# An antibody Fv against a Paraburkholderia acyl carrier protein

The target, acyl carrier protein (residues unprefixed): MIETAVQKAIALQFGLGDASVNLDAPLSEYDADSLDLVELVMTIEDELDIEIPDDEFGDITLGTKLAGLTGRKLVEIATKFKG

The starting Fv (heavy chain H: and light chain L:, each numbered sequentially): VH: EVQLVQSGPELKKPGASVKVSCKASGYTFPKYLLNWVRQAPGQGLEWMGWIFRYNGTATYADDFKGRFVFSLDTSVSTAYLQISSLKAEDTAVYYCERFRTPQNWGQGTLVTVSS VL: DIQVTQSPSSLSASVGDRVTITCITSTDRLIGINWYQQKPGKVPKLLISGFFDRVPGVPSRFSGSGSGTDFTLTISSLQPEDVATYYCLQLSVRRRTFGQGTKVEIK

The two are predicted to dock like this:
């Protein structure tokens, strides 16, 4: 459920059609920027009915290090807040 | 070409309601967040909130919780801002905006509230 | 909501002067800072996106800098066409907040 929601969100954000998303691929492979991250997180929150605090994105917000961020990391983050 | 075309100016009495429209073209509406921004005459820009695609879930800035409602109609690629119980301080230009690159702002809708 | 304090509220400078406008945020948990230029009667125009990325077509005299909670828009050599009000916008995951604006005039 969480993995599927994150895969769906990534596919929608980057126009990947119905193909399975590799959660271990860096988001930088899709030329993601910080605005893509905002919309991606909002999609995940909507799909899972959760609220993810800004603190979870420390490295990303401080260093703009989206190159290393993966869908797997987003699954880990979302899992913390899925009750 | 991305375009956001807003409805025309409105003149209202206090206590009335108004509904501003924002018709999008040139991209897959409503793929991106659509923001609403207010600017009172001679004042700065205020972010009011956004509406995000799917279930029409909206996020509102604290000062805009209550009388302000965002909605979408995907069948006509149009977003709406409804303001109820209008007050004189609601007099402003209201913009819809897609905070992406390339960025696109609607042309603004002047809502004037006077007795 | 996240607070953004922009300074100065207005300034007057000569053509060719270096102009700086400062934005201070109440959090360092940002995913971007945008800078906008707005001329009277016009919609705002994006100058700098992300943190420091000049939008294509924006003159190179405009640049963004800063870190943490302190961010600056610099106009290296003020031109007559730069007379406008400038706004910063903080971008966090959940919120946006405009600075109150800086009116730039030629003296």
């Amino acid at each position: 459920m969480i993995e599927t929601a994150v895969q769906k969100a990534i596919a929608l954000q980057f126009g990947l059609g119905d193909a399975s998303v590799n959660l271990d691929a860096p988001l930088s492979e899709y030329d993601a920027d910080s605005l893509d991250l905002v919309e991606l997180v909002m999609t995940i929150e909507d799909e899972l009915d959760i609220e993810i605090p800004d603190d979870e994105f420390g490295d990303i917000t401080l260093g703009t290090k989206l190159a290393g961020l993966t869908g797997r990391k987003l699954v880990e983050i979302a899992t913390k807040f899925k009750g | 070409e991305v375009q956001l075309v807003q409805s025309g100016p409105e003149l209202k009495k206090p206590g009335a309601s108004v509904k501003v429209s924002c018709k999008a073209s040139g991209y897959t509406f409503p793929k991106y967040l659509l923001n609403w921004v207010r600017q009172a005459p001679g004042q700065g820009l205020e972010w009011m909130g956004w509406i995000f695609r799917y279930n029409g879930t909206a996020t509102y800035a604290d000062d805009f919780k209550g009388r302000f409602v965002f909605s979408l109609d995907t069948s006509v690629s149009t977003a709406y801002l409804q303001i109820s119980s209008l007050k004189a301080e609601d007099t402003a230009v209201y913009y819809c905006e897609r905070f992406r690159t390339p960025q696109n702002w609607g042309q603004g809708t002047l809502v004037t509230v006077s007795s | 909501d996240i607070q953004v304090t922009q300074s100065p509220s207005s300034l007057s400078a000569s053509v060719g002067d270096r102009v700086t406008i400062t934005c201070i945020t109440s959090t360092d948990r940002l995913i971007g800072i945008n800078w906008y230029q707005q001329k009277p009667g016009k919609v705002p125009k994006l100058l700098i996106s992300g943190f420091f990325d000049r939008v294509p077509g924006v003159p190179s005299r405009f640049s963004g800098s800063g870190s943490g909670t302190d961010f600056t828009l610099t106009i290296s050599s003020l031109q007559p066409e730069d007379v406008a009000t400038y706004y910063c916008l903080q971008l966090s995951v959940r919120r946006r907040t405009f600075g109150q604006g800086t009116k730039v005039e030629i003296k």

Every structure and binding outcome here is predicted rather than measured.

## Arginine in place of H:Tyr54, alanine in place of L:Val93, tyrosine in place of L:Arg94

H:Tyr54 (CDR-H2) rests on the target's Leu12. In CDR-L3, L:Val93 meets Val41 and Phe57, and L:Arg94 forms salt bridges with Glu45 and Glu51. What does replacing them do?

Predicted affinity holds level, so the starting design remains the incumbent. The salt bridges go and alanine only grazes Val38, but H:Arg54 reaches Asp46 and L:Tyr94 meets Met42 and Asp54, perhaps compensating.

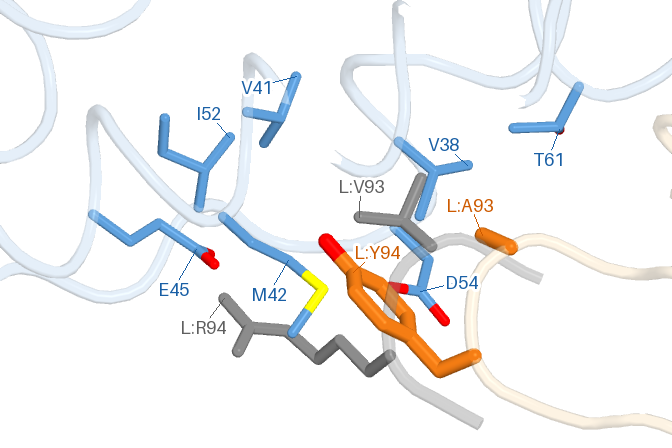
Tyrosine at L:94 and alanine at L:93 near Val41, Glu45 and Asp54, with old side chains gray, new ones orange and target residues blue. Throughout, dashed lines are the polar contacts of just the one model drawn; the description keeps to bonds found in a majority of the models.

## Lysine in place of H:Arg100, threonine in place of L:Arg29, asparagine in place of L:Val93

H:Arg100 (CDR-H3) pairs with Asp36 and Glu39, L:Arg29 (CDR-L1) skims Asp54, Asp55 and Gly58, and L:Val93 lies against Val41 and Phe57. How does this candidate compare?

It is computed to be about equal and is not kept. Threonine makes no lasting contact, but lysine pairs with Asp33 and Asp36, and asparagine hydrogen-bonds to Glu45 and the Ile52 backbone, possibly offsetting lost packing.

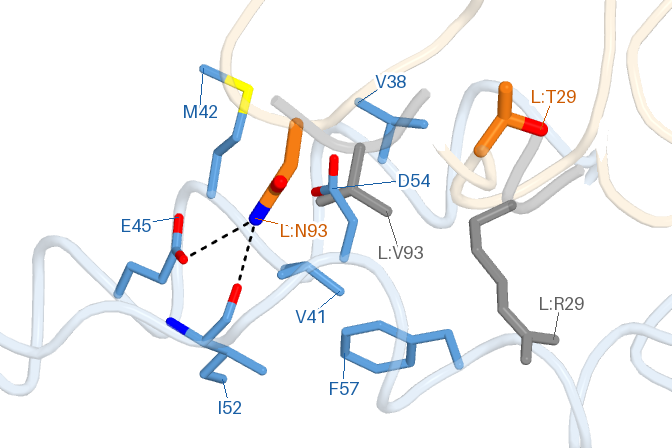
Asparagine at L:93 and threonine at L:29, with Val41, Glu45 and Ile52.

## Lysine in place of H:Thr57, phenylalanine in place of L:Leu30

H:Thr57 (CDR-H2) only brushes Asp46, as L:Leu30 (CDR-L1) does Thr61. Do such peripheral positions matter?

Predicted affinity rises, giving a new incumbent. Both new side chains remain marginal, lysine by Asp46 and phenylalanine by Phe57 and Gly58. The benefit may be indirect: H:Asn55 now hydrogen-bonds to Asp46, and L:Ile31 packs against Leu37.

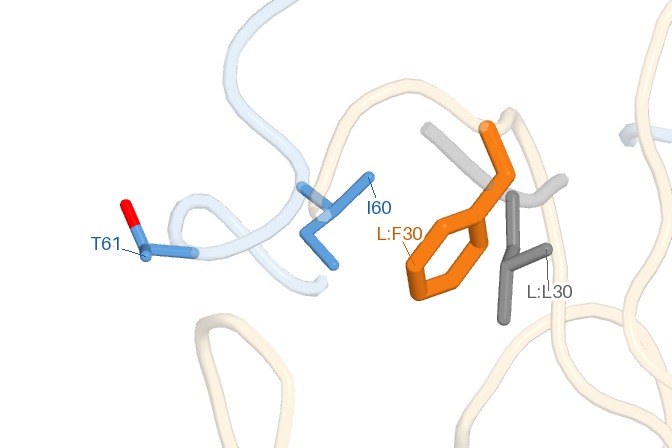
Phenylalanine at L:30, with Ile60 and Thr61.

## Alanine in place of H:Arg100, threonine in place of L:Ser92

H:Arg100 now pairs with Asp33 and Asp36 and leans on Leu35, while L:Ser92 (CDR-L3) hydrogen-bonds to Asp54. What follows?

Predicted affinity hardly moves, and the incumbent stays. Alanine forfeits the salt bridges, while threonine keeps its hydrogen bond and adds packing against Asp54.

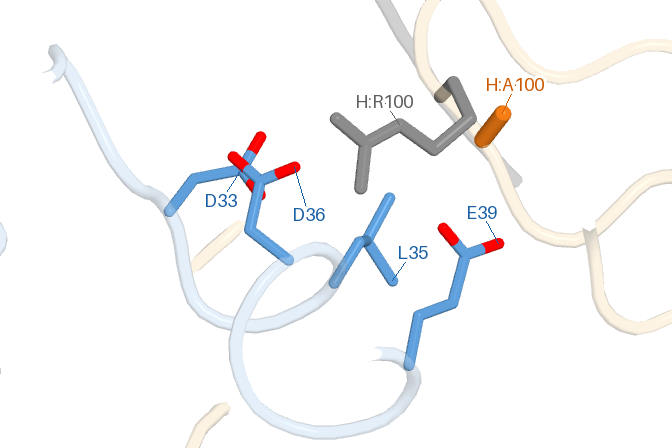
Alanine at H:100, with Asp33, Leu35 and Asp36.

## Threonine in place of L:Ser92

What does this mutation at the Asp54 contact do alone?

There is no predicted gain or loss, so it is dropped. Threonine's hydroxyl preserves the bond. Evidently it was not masking a penalty from losing H:Arg100, whose salt bridges seem dispensable.

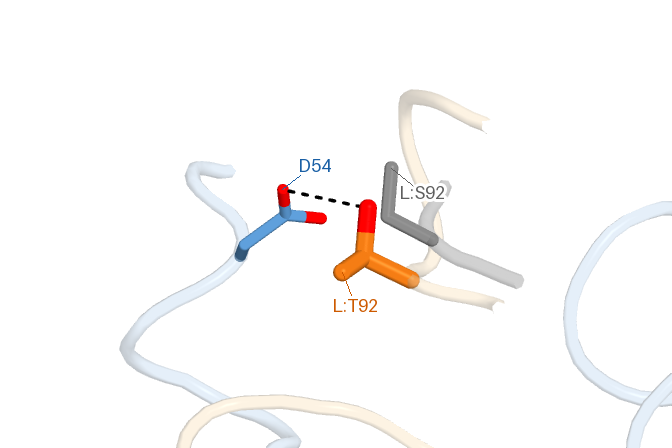
Threonine at L:92, with Asp54.

## Asparagine in place of H:Lys31, threonine in place of H:Arg53, isoleucine in place of L:Val93

H:Lys31 (CDR-H1) grazes Gln13, Asp36 and Glu39, and H:Arg53 (CDR-H2) has no stable contact. L:Val93 touches Val41 and Phe57 and bonds to Asp54 through its backbone. How does the trio fare?

The candidate is expected to be a stronger binder and becomes the incumbent. Asparagine settles against Leu12, threonine stays unengaged, and isoleucine keeps valine's contacts while also packing against Asp54. Closer fit may explain it, though no single mutation can be credited.

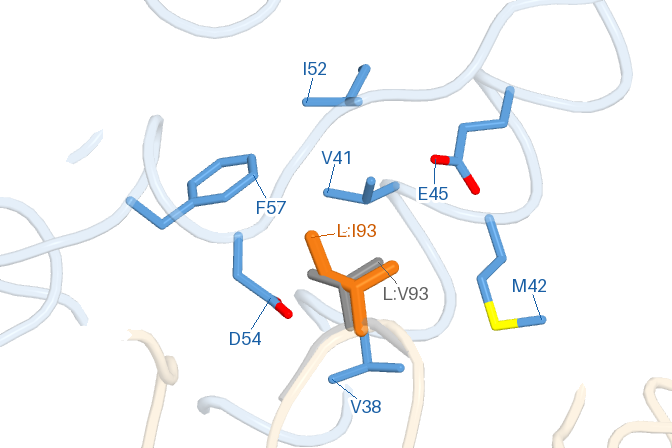
Isoleucine at L:93, with Val41, Asp54 and Phe57.

## Glycine in place of H:Tyr54

The tyrosine now lies across Leu12, Thr43 and Asp46 and hydrogen-bonds to Glu47. What happens without it?

Predicted affinity falls, and the incumbent stands. Glycine holds no contact, presumably because it has no side chain to reach this helical surface.

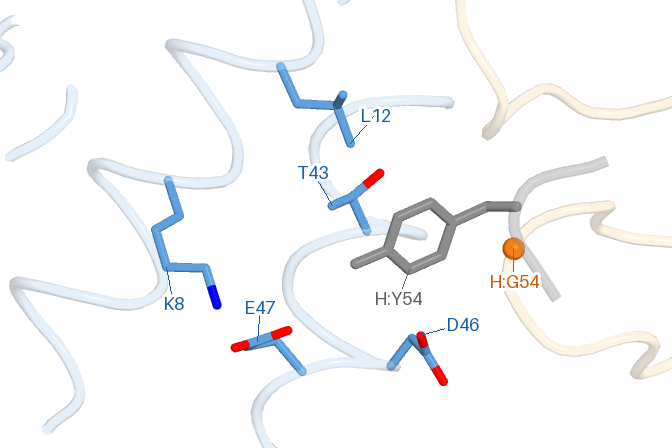
Glycine at H:54, with Leu12, Thr43, Asp46 and Glu47.

## Tryptophan in place of H:Phe99, histidine in place of L:Ile31

H:Phe99 (CDR-H3) touches Leu35. L:Ile31 (CDR-L1) sits against Leu37, Val38 and Phe57, its backbone bonded to Thr61. How do these aromatic replacements perform?

The pair is computed to be unfavorable and is discarded. Tryptophan meets Leu35 and Val38. Histidine retains Phe57 but loses Leu37 and Val38, suggesting that a polar ring fits this hydrophobic patch poorly.

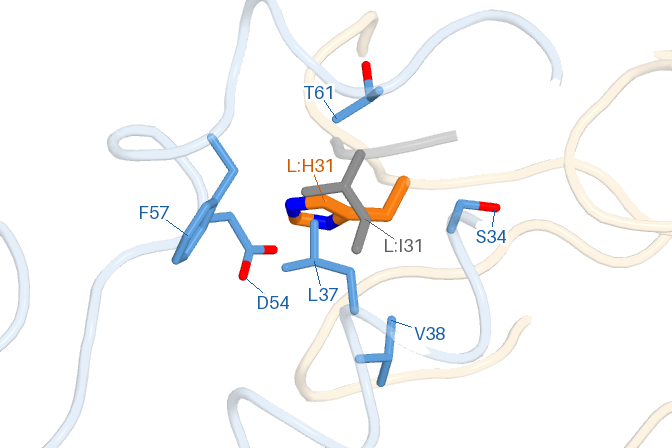
Histidine at L:31, with Leu37, Val38, Phe57 and Thr61.

## Tryptophan in place of H:Phe99

What does enlarging the ring beside Leu35 do by itself?

Predicted affinity is essentially unchanged, and the incumbent remains. Tryptophan simply takes over the Leu35 contact, which points to histidine as the likelier cause of the previous loss.

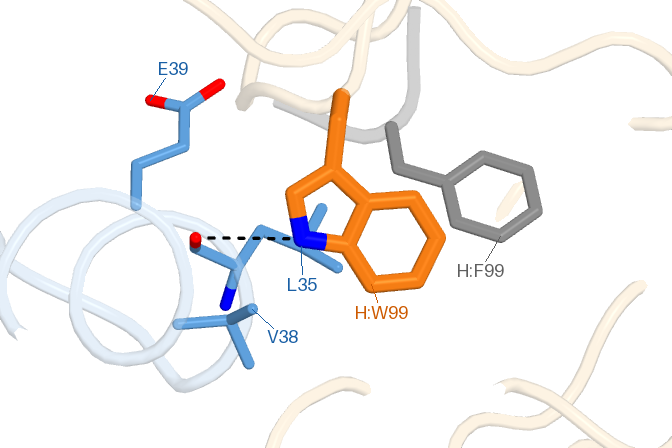
Tryptophan at H:99, with Leu35, Val38 and Glu39.

## Histidine in place of H:Asn55, asparagine in place of L:Ile31

H:Asn55 (CDR-H2) hydrogen-bonds to Asp46, and L:Ile31 covers Leu37, Val38 and Phe57. What comes of changing both?

The result is a large predicted loss, and neither is kept. Histidine touches Asp46 without the hydrogen bond, and the short, polar asparagine abandons the hydrophobic patch, just brushing Thr61. Either could contribute.

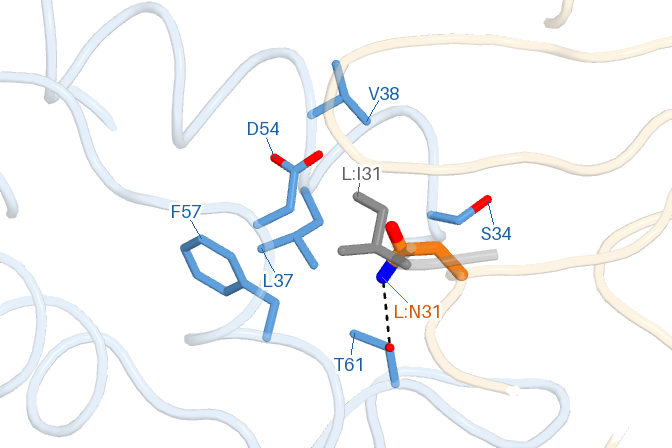
Asparagine at L:31, with Leu37, Val38, Phe57 and Thr61.

## Phenylalanine in place of H:Tyr54, lysine in place of L:Arg29, arginine in place of L:Gly50

H:Tyr54 bonds to Glu47, L:Arg29 pairs with Asp55, and the backbone of L:Gly50 (CDR-L2) bonds to Ser34. Where does this combination land?

Predicted affinity falls sharply, leaving the incumbent in place. Phenylalanine, lacking the hydroxyl, keeps only Leu12, lysine disengages, and L:Ile31 loses Leu37 and Phe57. These losses apparently outweigh a new salt bridge from L:Arg50 to Asp33, though the blame cannot be apportioned.

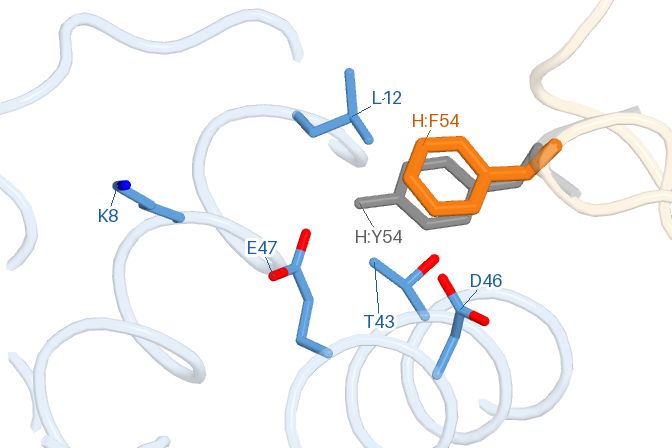
Phenylalanine at H:54, with Leu12, Thr43 and Glu47.

## Phenylalanine in place of L:Leu91, alanine in place of L:Ser92

L:Leu91 (CDR-L3) contacts Ser34, Leu35 and Val38, and L:Ser92 hydrogen-bonds to Asp54. What is the effect?

The candidate is predicted to match the incumbent and does not replace it. Phenylalanine covers the same residues. Alanine cannot make serine's bond, but the L:Arg94 backbone gains one to Asp54, perhaps compensating.

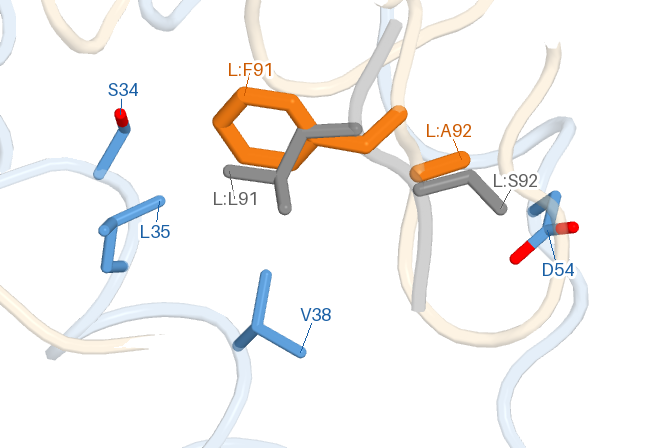
Phenylalanine at L:91 and alanine at L:92, with Leu35, Val38 and Asp54.

## Serine in place of H:Phe52, histidine in place of H:Arg100, arginine in place of L:Ile31

H:Phe52 (CDR-H2) lies on Glu39, Met42 and Thr43, H:Arg100 pairs with Glu39, and L:Ile31 covers the patch around Val38. How does the interface respond?

This is expected to be a far weaker binder and is set aside. The complex cannot be modelled reliably, so the contacts offer no explanation.

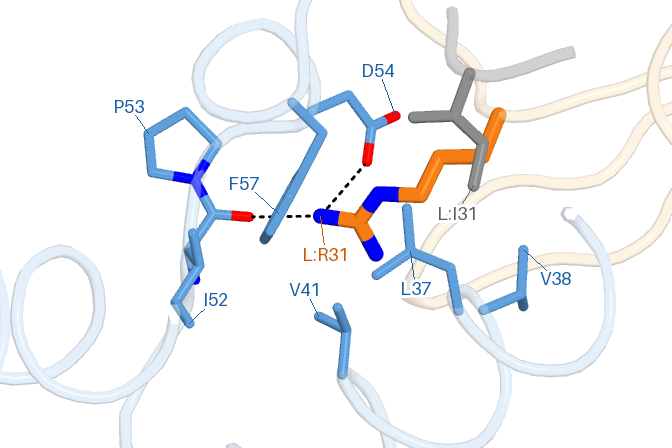
Arginine at L:31, with Leu37, Val38 and Phe57, in an uncertain model.

## Serine in place of H:Tyr54

Tyrosine spans Leu12, Thr43, Asp46 and Glu47. How does a smaller hydroxyl-bearing residue compare?

The mutation is computed to be unfavorable, so tyrosine stays. Like glycine, serine makes no lasting contact and is probably too short. The long arginine tolerated earlier, alongside other mutations, did reach Asp46.

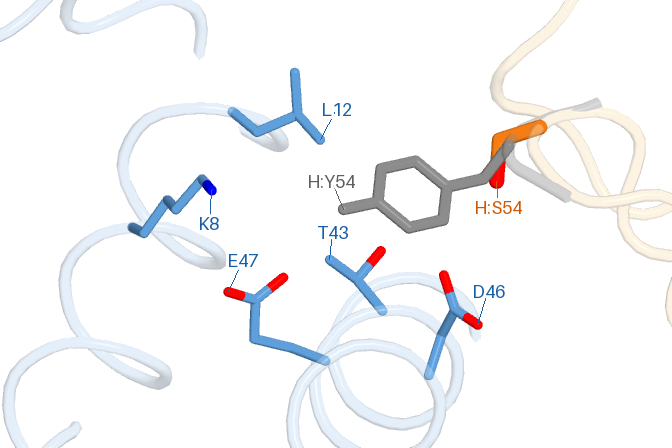
Serine at H:54, with Leu12, Thr43, Asp46 and Glu47.

## Arginine in place of L:Ile31

What does this mutation alone do where isoleucine meets Leu37, Val38 and Phe57?

Predicted affinity is about the same, and the incumbent stays. Arginine packs against Val38 and Phe57 and forms a salt bridge with Asp54. Its long aliphatic stem may supply coverage that histidine and asparagine could not. Since H:Arg100 also seemed dispensable, losing H:Phe52 becomes the main suspect in the earlier triple mutation.

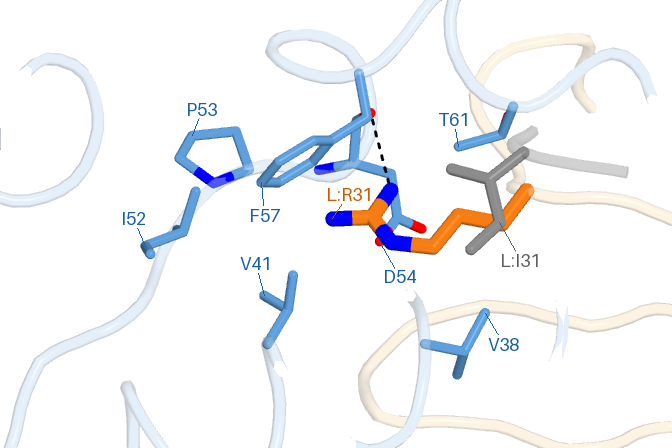
Arginine at L:31, with Val38, Asp54 and Phe57.

## Alanine in place of H:Phe99

The phenylalanine rests on Leu35. What does removing its ring do?

It brings a predicted gain and a new incumbent. Alanine only skims Leu35 and Glu39, while hydrogen bonds appear from H:Asn31 to Thr43 and from L:Asn34 to Ser34. A small residue may let neighboring loops settle, but tryptophan carried no penalty and also allowed the Ser34 bond, so the cause is uncertain.

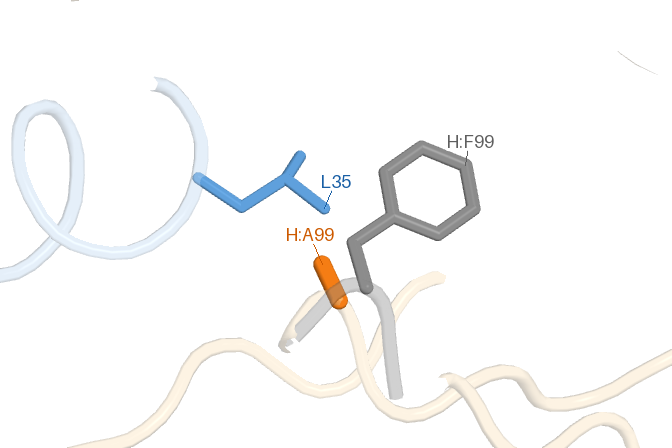
Alanine at H:99, with Leu35.

## What this target wants from a binder

The best design carries H:Asn31, H:Thr53, H:Lys57, H:Ala99, L:Phe30 and L:Ile93. It is expected to be a much stronger binder than the starting Fv, with moderate confidence in its modelled interface.

Its sequence: VH: EVQLVQSGPELKKPGASVKVSCKASGYTFPNYLLNWVRQAPGQGLEWMGWIFTYNGKATYADDFKGRFVFSLDTSVSTAYLQISSLKAEDTAVYYCERARTPQNWGQGTLVTVSS VL: DIQVTQSPSSLSASVGDRVTITCITSTDRFIGINWYQQKPGKVPKLLISGFFDRVPGVPSRFSGSGSGTDFTLTISSLQPEDVATYYCLQLSIRRRTFGQGTKVEIK

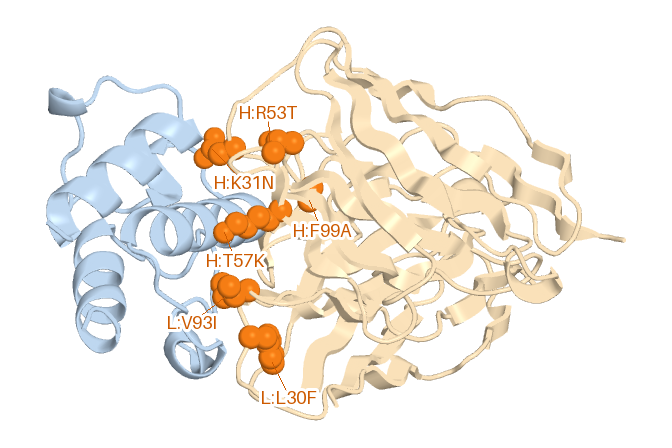
The final complex, target pale blue and binder pale orange, with side chains that differ from the start as orange spheres.

The predictions favor covering the target's hydrophobic helical surface while hydrogen-bonding to nearby acids. H:54 needs reach, with tyrosine spanning Leu12 to Glu47. L:31 needs aliphatic bulk against Val38 and Phe57, from isoleucine or arginine's stem. Alanine is preferred at H:99. Less directly, the results support an aromatic H:52 on Met42, asparagine at H:55 for Asp46, and isoleucine at L:93 against Val41 and Phe57.

The predictions argue against glycine or serine at H:54 and, on evidence from combined mutations, histidine or asparagine at L:31. Although the target is acidic, salt bridges alone appear to be a poor guide: some are lost without predicted cost, and adding one does not ensure a predicted gain.